Target: Nucleotidyltransferase domain-containing protein, from Bacteria
Target sequence: MAEELTPTPASARHLTEVRRIVLAGLRGYRARLYLFGSWAKGTASRNSDIDVAVWPEEPIPRHVLSAIREALDESRVLYPVDLVDLSEAPARLRERVMREGRPWND
Starting binder, a 78-residue minibinder: SERERRRERLFKAFKRLFKIIYRLYKEAKERAPGSEEYRRESRRNRSFVDAFERYFDDGDLDRAEREIRRYRRLLRER

This is the structural model for those sequences.
């Protein structure tokens, strides 16, 4: 199908910026970060949001995640970002991330 | 510079519009998958992203501003 978007240099720029903002906001906390969904699978379209999962290895205050979402909202990233805290997610979503996810904090 | 300030203003306008366009697409996808409404909103969403990448990233701010006005009119006529 011609509807799906293969990541281009311009699209990769948005992923790089999302990763940067999220990692900066999580500084000082132990957490695993994953890209998942269509962007991780290489099947993203121009209609796709960017799915990002955080798996905390220690409690992360809610305001930390809220601040990250605000930073993404104010950034030059065009695509919507769905930032998910896996410690509070339904099991179905955790399974999806484990199946599709790509580690982002290396 | 004046061009960079204009660019920033236009980007904020693009992003505000995109939040609406994307929400309408997501709602149509959930409510009426496979419908003409869904197909229309899907095309609109894709066209908006294409306009951003084509005109805004390349710095054609006059064309970008015209696209913003076009999408504002489309949303008002809903």
């Amino acid at each position: 199908m011609a509807e799906e978007l293969t990541p281009t240099p311009a699209s990769a720029r948005h992923l790089t910026e999302v990763r940067r903002i999220v990692l900066a906001g999580l500084r000082g906390y132990r957490a695993r970060l994953y890209l998942f969904g269509s962007w991780a699978k290489g099947t993203a379209s121009r209609n796709s949001d960017i799915d990002v999962a955080v798996w905390p290895e220690e409690p992360i205050p809610r305001h930390v995640l809220s601040a990250i979402r605000e930073a993404l909202d104010e950034s030059r990233v065009l695509y919507p970002v769905d930032l998910v805290d896996l410690s509070e997610a339904p099991a179905r979503l955790r399974e999806r991330v484990m199946r599709e996810g790509r580690p982002w904090n290396d | 510079s004046e061009r960079e300030r204009r660019r920033e203003r236009l980007f904020k306008a693009f992003k505000r519009l995109f939040k609406i366009i994307y929400r309408l697409y997501k709602e149509a996808k959930e409510r009426a998958p496979g419908s003409e409404e869904y197909r229309r909103e899907s095309r609109r969403n894709r066209s908006f992203v294409d306009a951003f990448e084509r005109y805004f990233d390349d710095g054609d701010l006059d064309r970008a501003e015209r696209e913003i006005r076009r999408y504002r009119r489309l949303l008002r006529e809903r």

The structures and binding outcomes described here are all computed; none has been measured.

## Design 1: positions 32 and 42

In comparison to the parent, here the starting binder, the design carrying glycine in place of Ala32 and alanine in place of Ser42 shows a large predicted loss of affinity for the target. Ala32 lies in the loop between the binder's helices and has no lasting contact with the target. Ser42, on helix 2, hydrogen-bonds to target Asn47. The model finds no placement of the new binder it can trust, so the contacts cannot explain the loss or divide it between the two substitutions. The parent is unchanged.

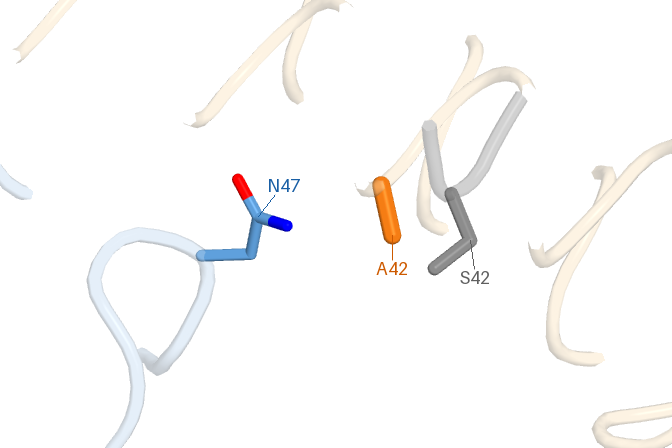
Alanine in place of Ser42, near target Asn47, with the old side chain in gray, the new one in orange and the target's residues in blue. Dashes in these pictures mark polar contacts in a single prediction; a bond that most other predictions lack is treated as absent in the text.

## Design 2: positions 4, 11, 46 and 57

After substitution of tyrosine for Glu4, tryptophan for Phe11, methionine for Arg46 and threonine for Asp57, the binder is predicted to hold on to the target more loosely than the parent does. Tyr4, like Glu4, makes no lasting contact. Trp11 keeps the packing on target Arg76 but trades Ser75 for Leu78, and Met46 still rests on the target's Arg46. The clearest change is on helix 2, where Asp57 forms a salt bridge with target Arg13 and Thr57 only grazes it. Threonine has no charge to offer that arginine, which probably contributes, though the four substitutions are not separated. The parent stays the starting binder.

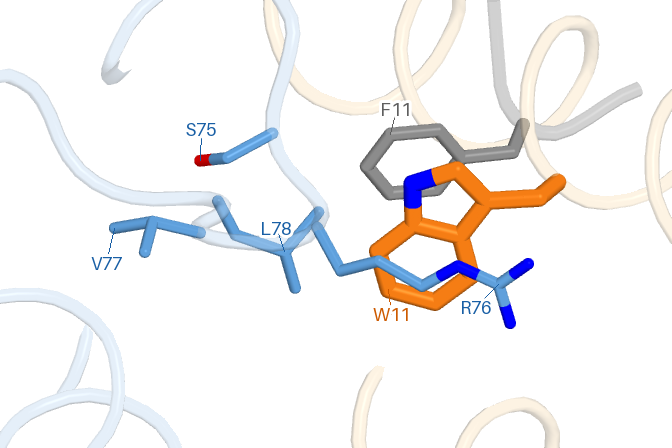
Tryptophan in place of Phe11, beside target Ser75, Arg76, Val77 and Leu78.

## Design 3: positions 18, 46 and 56

Per the model, histidine in place of Phe18, serine in place of Arg46 and leucine in place of Phe56 together probably boost affinity for the target, by a large margin. Phe18, on helix 1, packs against target Leu78 and Pro80. His18 stays against Pro80 and adds a hydrogen bond to the backbone of Leu78, something a phenylalanine side chain cannot do; that is a likely part of the gain. Ser46 gives up Arg46's packing on the target's own Arg46, while its backbone hydrogen-bonds to Asn47. Phe56 only brushed Arg76, and Leu56 has no lasting contact. Elsewhere, Glu4 gains a salt bridge with Arg76, and Phe11 and Phe14 reach Leu78. No single substitution can claim the result. All three are carried forward in the new parent.

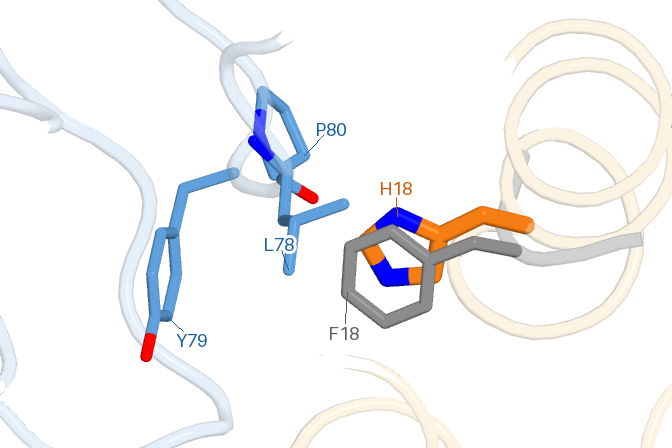
Histidine in place of Phe18, with target Leu78, Tyr79 and Pro80.

## Design 4: positions 18, 19, 46 and 53

In comparison to the parent, the binder carrying glutamine in place of His18, arginine in place of Lys19, arginine in place of Ser46 and aspartate in place of Glu53 shows a large predicted loss of affinity for the target. Gln18 merely skims Leu78 and Pro80, without His18's hydrogen bond. Arg19 does form a salt bridge with target Asp73, and Arg46 packs on Arg46 and Asn47. Glu53 had hydrogen bonds to His14 and Tyr79 and a salt bridge with Arg46; Asp53 gives these up for a salt bridge with Arg13. Aspartate's shorter side chain may be why it cannot keep the old set. The parent is unchanged.

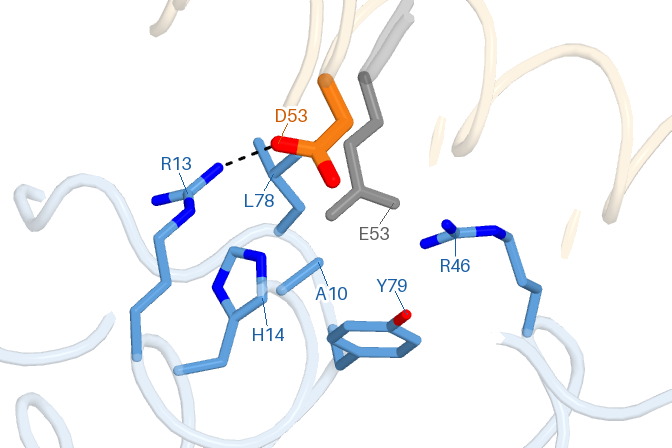
Aspartate in place of Glu53, among target residues including Arg13, His14, Arg46 and Tyr79.

## Design 5: positions 14, 42, 53 and 57

After substitution of isoleucine for Phe14, asparagine for Ser42, phenylalanine for Glu53 and lysine for Asp57, the binder is predicted to hold on to the target far more loosely than the parent does. In the parent, Phe14 packs on Leu78, Ser42 hydrogen-bonds to Asn47, Glu53 bonds to His14, Tyr79 and Arg46, and Asp57 pairs with Arg13. The model settles on no reliable placement for the new binder, so the replacements' contacts are unknown. One plausible contributor is Lys57, which would bring a positive charge towards Arg13 where the parent has a negative one. The parent is unchanged.

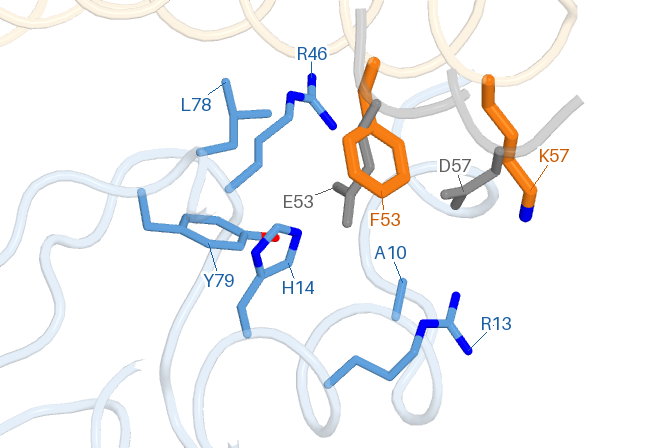
Phenylalanine in place of Glu53 and lysine in place of Asp57, near target Arg13, His14, Arg46 and Tyr79.

## Design 6: positions 4, 7, 18 and 52

Per the model, tyrosine in place of Glu4, lysine in place of Arg7, methionine in place of His18 and histidine in place of Phe52 together probably lower affinity for the target, and strongly. Tyr4 only grazes Arg76, so Glu4's salt bridge is gone. Lys7 loses the packing that Arg7 had on that same residue. Met18 still covers Leu78 and Pro80 but makes no hydrogen bond to the backbone of Leu78, and His52 packs on Leu78 much as Phe52 did. Methionine is a poor hydrogen-bonding side chain, a probable part of the loss. The parent is unchanged.

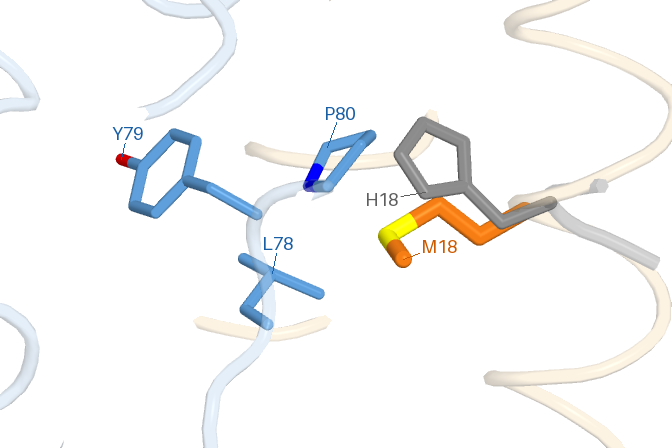
Methionine in place of His18, beside target Leu78, Tyr79 and Pro80.

## Design 7: positions 19 and 46

In comparison to the parent, the binder carrying arginine in place of Lys19 and arginine in place of Ser46 shows essentially no change in predicted affinity for the target. Lys19 only touches the edge of Asp73, and Arg19 has no lasting contact. Arg46 packs on the target's Arg46 and Asn47, replacing the backbone hydrogen bond that Ser46 makes to Asn47. The two contacts at position 46 seem to be worth about the same. This pair also appeared in design 4, so the large loss there more likely involves Gln18, Asp53 or both. The parent is unchanged, keeping Lys19 and Ser46.

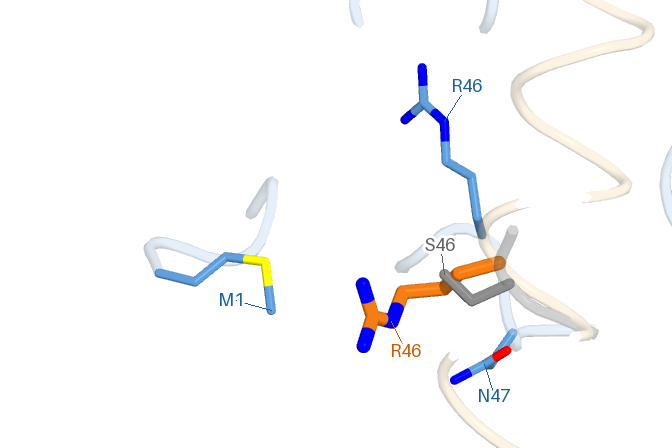
Arginine in place of Ser46, near target Met1, Arg46 and Asn47.

## Design 8: positions 7 and 52

After substitution of glutamine for Arg7 and tyrosine for Phe52, the binder is predicted to hold on to the target more tightly than the parent does. Arg7 packs on target Arg76 despite the like charge; Gln7 makes no lasting contact. Tyr52 keeps Phe52's packing on Leu78 and adds a hydrogen bond to the backbone of Arg76. That bond needs the hydroxyl that phenylalanine lacks, and it probably helps. Tyr22 also gains a hydrogen bond to Asp49, while Glu4 loses its salt bridge with Arg76. Whether Gln7 contributes is not isolated. Both substitutions pass into the new parent.

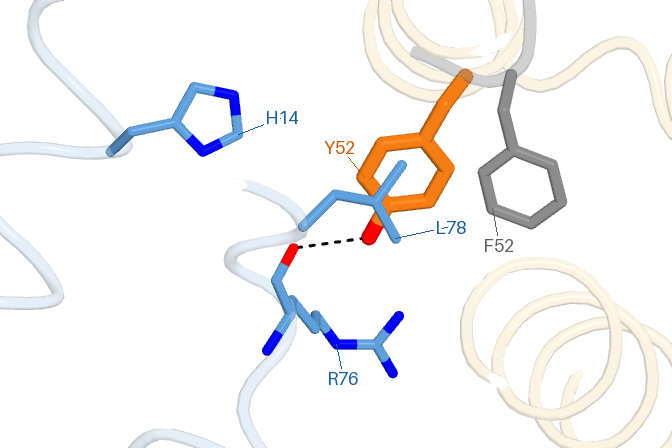
Tyrosine in place of Phe52, with target His14, Arg76 and Leu78.

## Design 9: positions 42 and 45

Per the model, alanine in place of Ser42 and glutamate in place of Asn45 together probably lower affinity for the target, by a large margin. Ser42 and Asn45 each hydrogen-bond to target Asn47. Ala42 finds no lasting contact, and Glu45 turns to Tyr79, bonding to it and packing on it. Tyr22 picks up contacts with Asn47, but Asp50 no longer packs on Arg46, nor Glu53 on His14. Losing both helix 2 hydrogen bonds to Asn47 is a reasonable explanation, though the pair is not separated. The parent is unchanged.

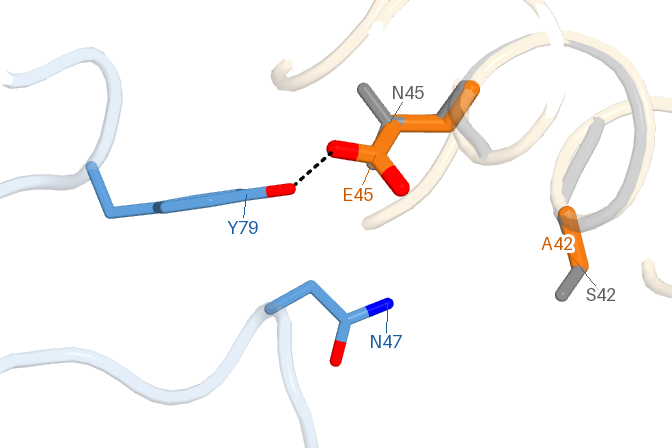
Alanine in place of Ser42 and glutamate in place of Asn45, near target Asn47 and Tyr79, with the old binder laid onto the new pose.

## Design 10: positions 11 and 49

In comparison to the parent, the binder carrying tyrosine in place of Phe11 and tryptophan in place of Val49 shows a large predicted loss of affinity for the target. Tyr11 keeps Arg76 but leaves Ser75. Trp49 covers Arg46, Leu78 and Tyr79, slightly more than Val49 does. The costs appear nearby: Ser42 loses its bond to Asn47, Asp50 its packing on Arg46, and Tyr52 its bond to the backbone of Arg76. Tryptophan's bulk may push these neighbors out of place. The parent is unchanged.

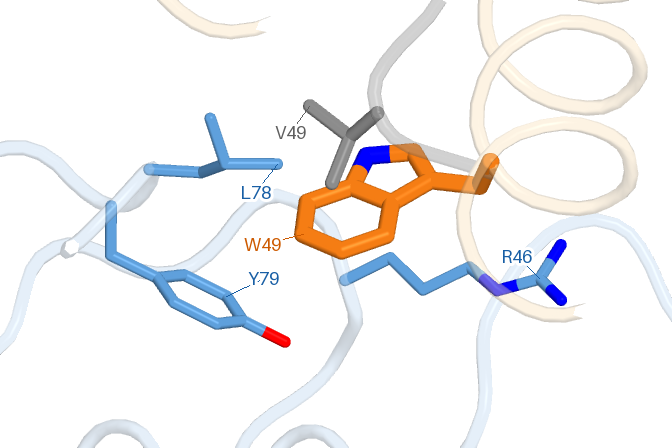
Tryptophan in place of Val49, against target Arg46, Leu78 and Tyr79.

## Design 11: positions 45, 48 and 50

After substitution of aspartate for Asn45, glutamate for Phe48 and glycine for Asp50, the binder is predicted to hold on to the target far more loosely than the parent does. In the parent, Asn45 hydrogen-bonds to Asn47, Phe48 packs on Leu78, and Asp50 forms a salt bridge with Arg46. No dependable placement emerges for the new binder. A charged glutamate is a poor partner for greasy Leu78, which may be part of the problem, but the three are not separated. The parent is unchanged.

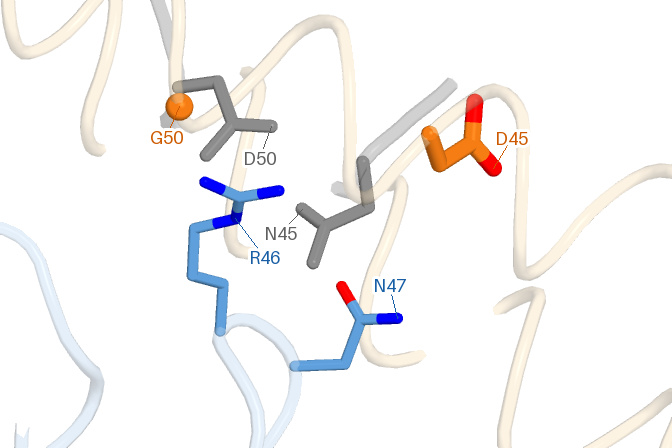
Aspartate in place of Asn45 and glycine in place of Asp50, near target Arg46 and Asn47.

## Design 12: positions 19 and 53

Per the model, serine in place of Lys19 and leucine in place of Glu53 together probably lower affinity for the target, and strongly. In this parent Lys19 forms a salt bridge with Asp73; Ser19 makes no lasting contact. Glu53 hydrogen-bonds to His14 and Tyr79, whereas Leu53 packs on Ala10 instead. Leu56 also loses its packing on Arg13. Both substitutions remove a charged side chain from a polar contact, the likely common thread, though their shares are unknown. The parent is unchanged.

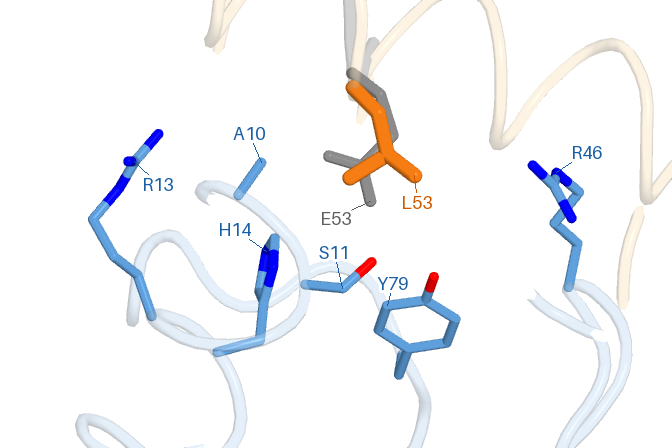
Leucine in place of Glu53, among target residues including Ala10, His14, Arg46 and Tyr79.

## Design 13: positions 22, 53 and 56

In comparison to the parent, the binder carrying tryptophan in place of Tyr22, alanine in place of Glu53 and alanine in place of Leu56 shows a large predicted loss of affinity for the target. Trp22 spreads over Asn47, Ser48, Asp49 and Pro80 but drops Tyr22's hydrogen bond to Asp49. Ala53 and Ala56 make no lasting contact, so the bonds to His14 and Tyr79 and the packing on Arg13 disappear. Alanine is probably too small to fill either role, and Trp22's wider packing does not make up for it. The parent is unchanged.

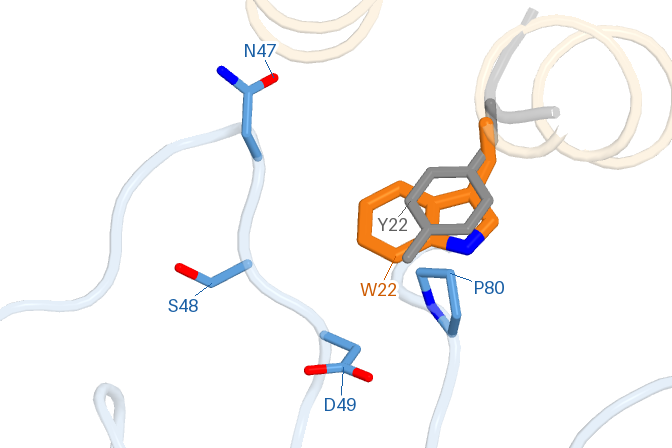
Tryptophan in place of Tyr22, over target Asn47, Ser48, Asp49 and Pro80.

## Design 14: positions 15, 25, 45 and 52

After substitution of arginine for Lys15, glutamine for Tyr25, arginine for Asn45 and asparagine for Tyr52, the binder is predicted to hold on to the target far more loosely than the parent does. Lys15 hydrogen-bonds to the backbone of Asp73, Ser75 and Val77; Tyr25 packs on Asn47; Asn45 bonds to Asn47; Tyr52 packs on Leu78 and bonds to the backbone of Arg76. The model cannot place the new binder reliably. Two aromatic rings are lost at once, a possible contributor, but nothing isolates it. The parent is unchanged.

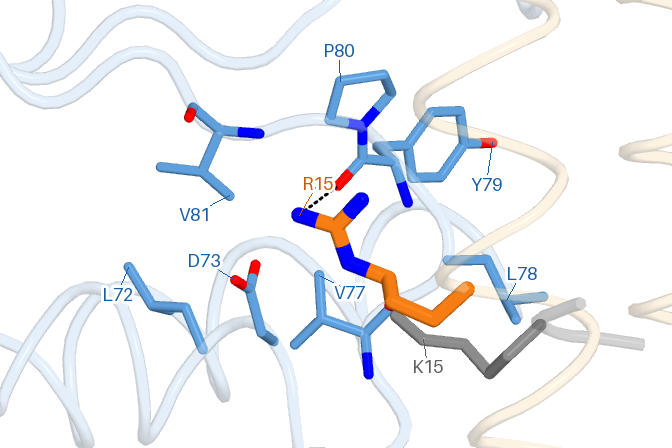
Arginine in place of Lys15, near target residues including Leu72, Asp73, Val77 and Leu78.

## Design 15: positions 18, 49 and 56

Per the model, lysine in place of His18, glutamate in place of Val49 and tryptophan in place of Leu56 together probably lower affinity for the target, by a large margin. Lys18 still packs on Leu78 but loses the hydrogen bond to its backbone. Glu49 lies against Arg46, Leu78 and Tyr79, and Trp56 against Arg13, His14 and Arg76, both broader than before. Ser42 loses its bond to Asn47. With contacts both gained and lost, they do not fully explain so large a drop. The parent is unchanged.

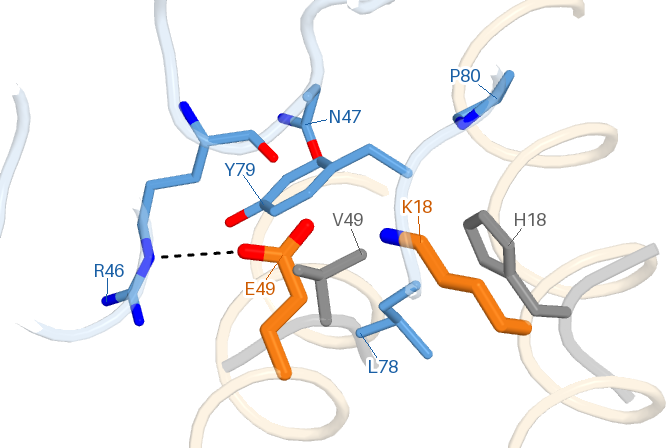
Lysine in place of His18 and glutamate in place of Val49, near target Arg46, Leu78, Tyr79 and Pro80.

## Design 16: positions 15, 18, 46 and 52

In comparison to the parent, the binder carrying tyrosine in place of Lys15, valine in place of His18, aspartate in place of Ser46 and glutamate in place of Tyr52 shows a large predicted loss of affinity for the target. Lys15, His18 and Tyr52 all hydrogen-bond to the target's backbone between Asp73 and Leu78, while Ser46 only skirts Arg46 and Asn47. No trustworthy placement is found for the new binder. Valine cannot hydrogen-bond through its side chain, so His18's bond at least is probably lost. The parent is unchanged.

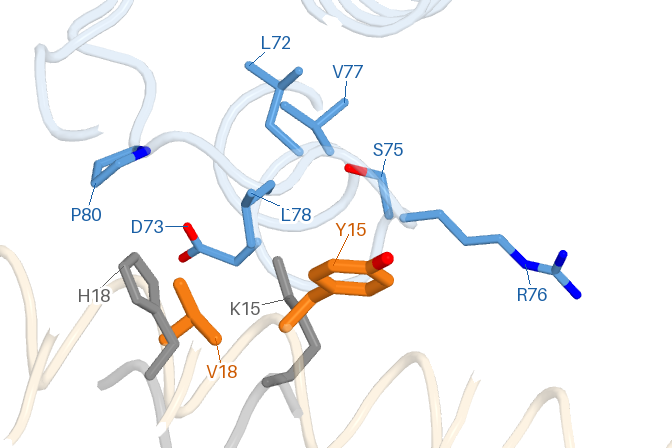
Tyrosine in place of Lys15 and valine in place of His18, near target residues including Asp73, Ser75, Val77 and Leu78.

## Design 17: positions 18, 26 and 52

After substitution of tryptophan for His18, tryptophan for Lys26 and alanine for Tyr52, the binder is predicted to hold on to the target far more loosely than the parent does. Trp18 keeps the hydrogen bond to the backbone of Leu78 and packs on Leu78, Tyr79 and Pro80. Trp26 loses Lys26's slight touch on Asp49. Ala52 barely reaches Leu78 and drops the bond to Arg76's backbone. Because position 18 keeps its contacts, the small, ringless Ala52 is the likelier weak point, though this is not isolated. The parent is unchanged.

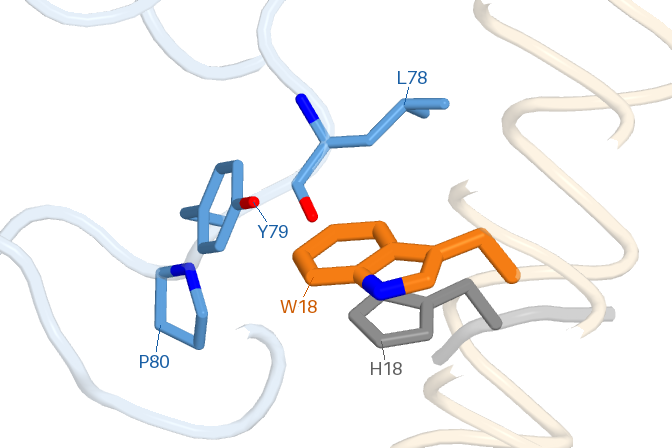
Tryptophan in place of His18, against target Leu78, Tyr79 and Pro80.

## Design 18: positions 53 and 56

Per the model, aspartate in place of Glu53 and phenylalanine in place of Leu56 together probably lower affinity for the target. Asp53 keeps a hydrogen bond to His14 and packs on Ala10, but loses Tyr79. Phe56 moves from Arg13 to Arg76. Asp58 gains a salt bridge with Arg13, while Lys19 loses its own with Asp73 and Lys15 its bond to the backbone of Ser75. As in design 4, aspartate is probably too short to do all that Glu53 does. The parent is unchanged.

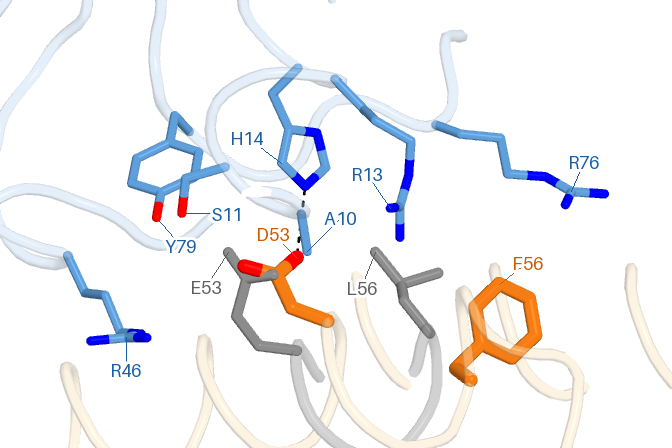
Aspartate in place of Glu53 and phenylalanine in place of Leu56, near target residues including Arg13, His14, Arg76 and Tyr79.

## Design 19: positions 11, 22, 42 and 50

In comparison to the parent, the binder carrying isoleucine in place of Phe11, histidine in place of Tyr22, alanine in place of Ser42 and leucine in place of Asp50 shows a predicted gain in affinity for the target. Ile11 keeps Arg76 but not Ser75. His22 retains both the hydrogen bond to Asp49 and the packing on Pro80. Ala42 now bonds to Asn47 through its backbone. Leu50 packs on Arg46 without Asp50's salt bridge. Lys26 gains a salt bridge with Asp49, though Glu53 loses His14. That new pairing of opposite charges may help, but the gain cannot be assigned to any one substitution. All four are carried forward.

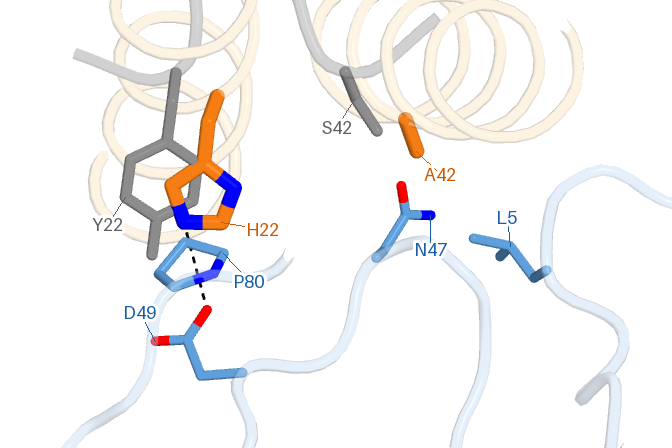
Histidine in place of Tyr22 and alanine in place of Ser42, near target Leu5, Asn47, Asp49 and Pro80.

## The best design

Design 19 is the overall best, predicted to bind far more tightly than the starting binder.

Final binder: SERERRQERLIKAFKRLHKIIHRLYKEAKERAPGSEEYRREARRNSSFVLAYERYLDDGDLDRAEREIRRYRRLLRER

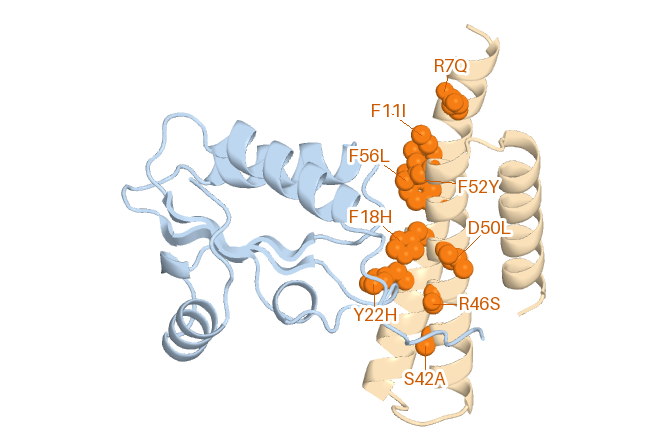
The whole final complex, with the target in pale blue, the binder in pale orange and the side chains that differ from the start as orange spheres.

## What this target wants from a binder

The predictions favor a helix 1 that hydrogen-bonds to the target's backbone from Asp73 to Leu78. Lys15 and His18 do this in the best design, and every replacement tried for either came with a large loss, always in company. At position 18, packing alone looks insufficient. On helix 2, position 52 favors tyrosine, which joins packing on Leu78 to a bond with Arg76's backbone; histidine, asparagine, glutamate and alanine all appeared in much weaker designs.

Charge should answer charge. Glu53 faces Arg46 and Tyr79, and aspartate, leucine, alanine and phenylalanine there all accompanied losses. Asp57 suits Arg13, Lys19 suits Asp73, and Lys26 can pair with Asp49. Asn45 is best left to bond with Asn47, while Phe48 and Val49 supply modest, greasy packing around Leu78. Adding bulk or charge at these last two is unpromising, though never tested alone.

Some positions are more forgiving. Serine and arginine are nearly equal at 46, and histidine can serve for tyrosine at 22. Alanine at 42 and leucine at 50 are tolerated in the best design, although alanine at 42 also appeared in two much weaker ones. Above all, the predictions advise against trading a specific polar contact for mere surface coverage: several designs packed more widely and were still expected to bind worse.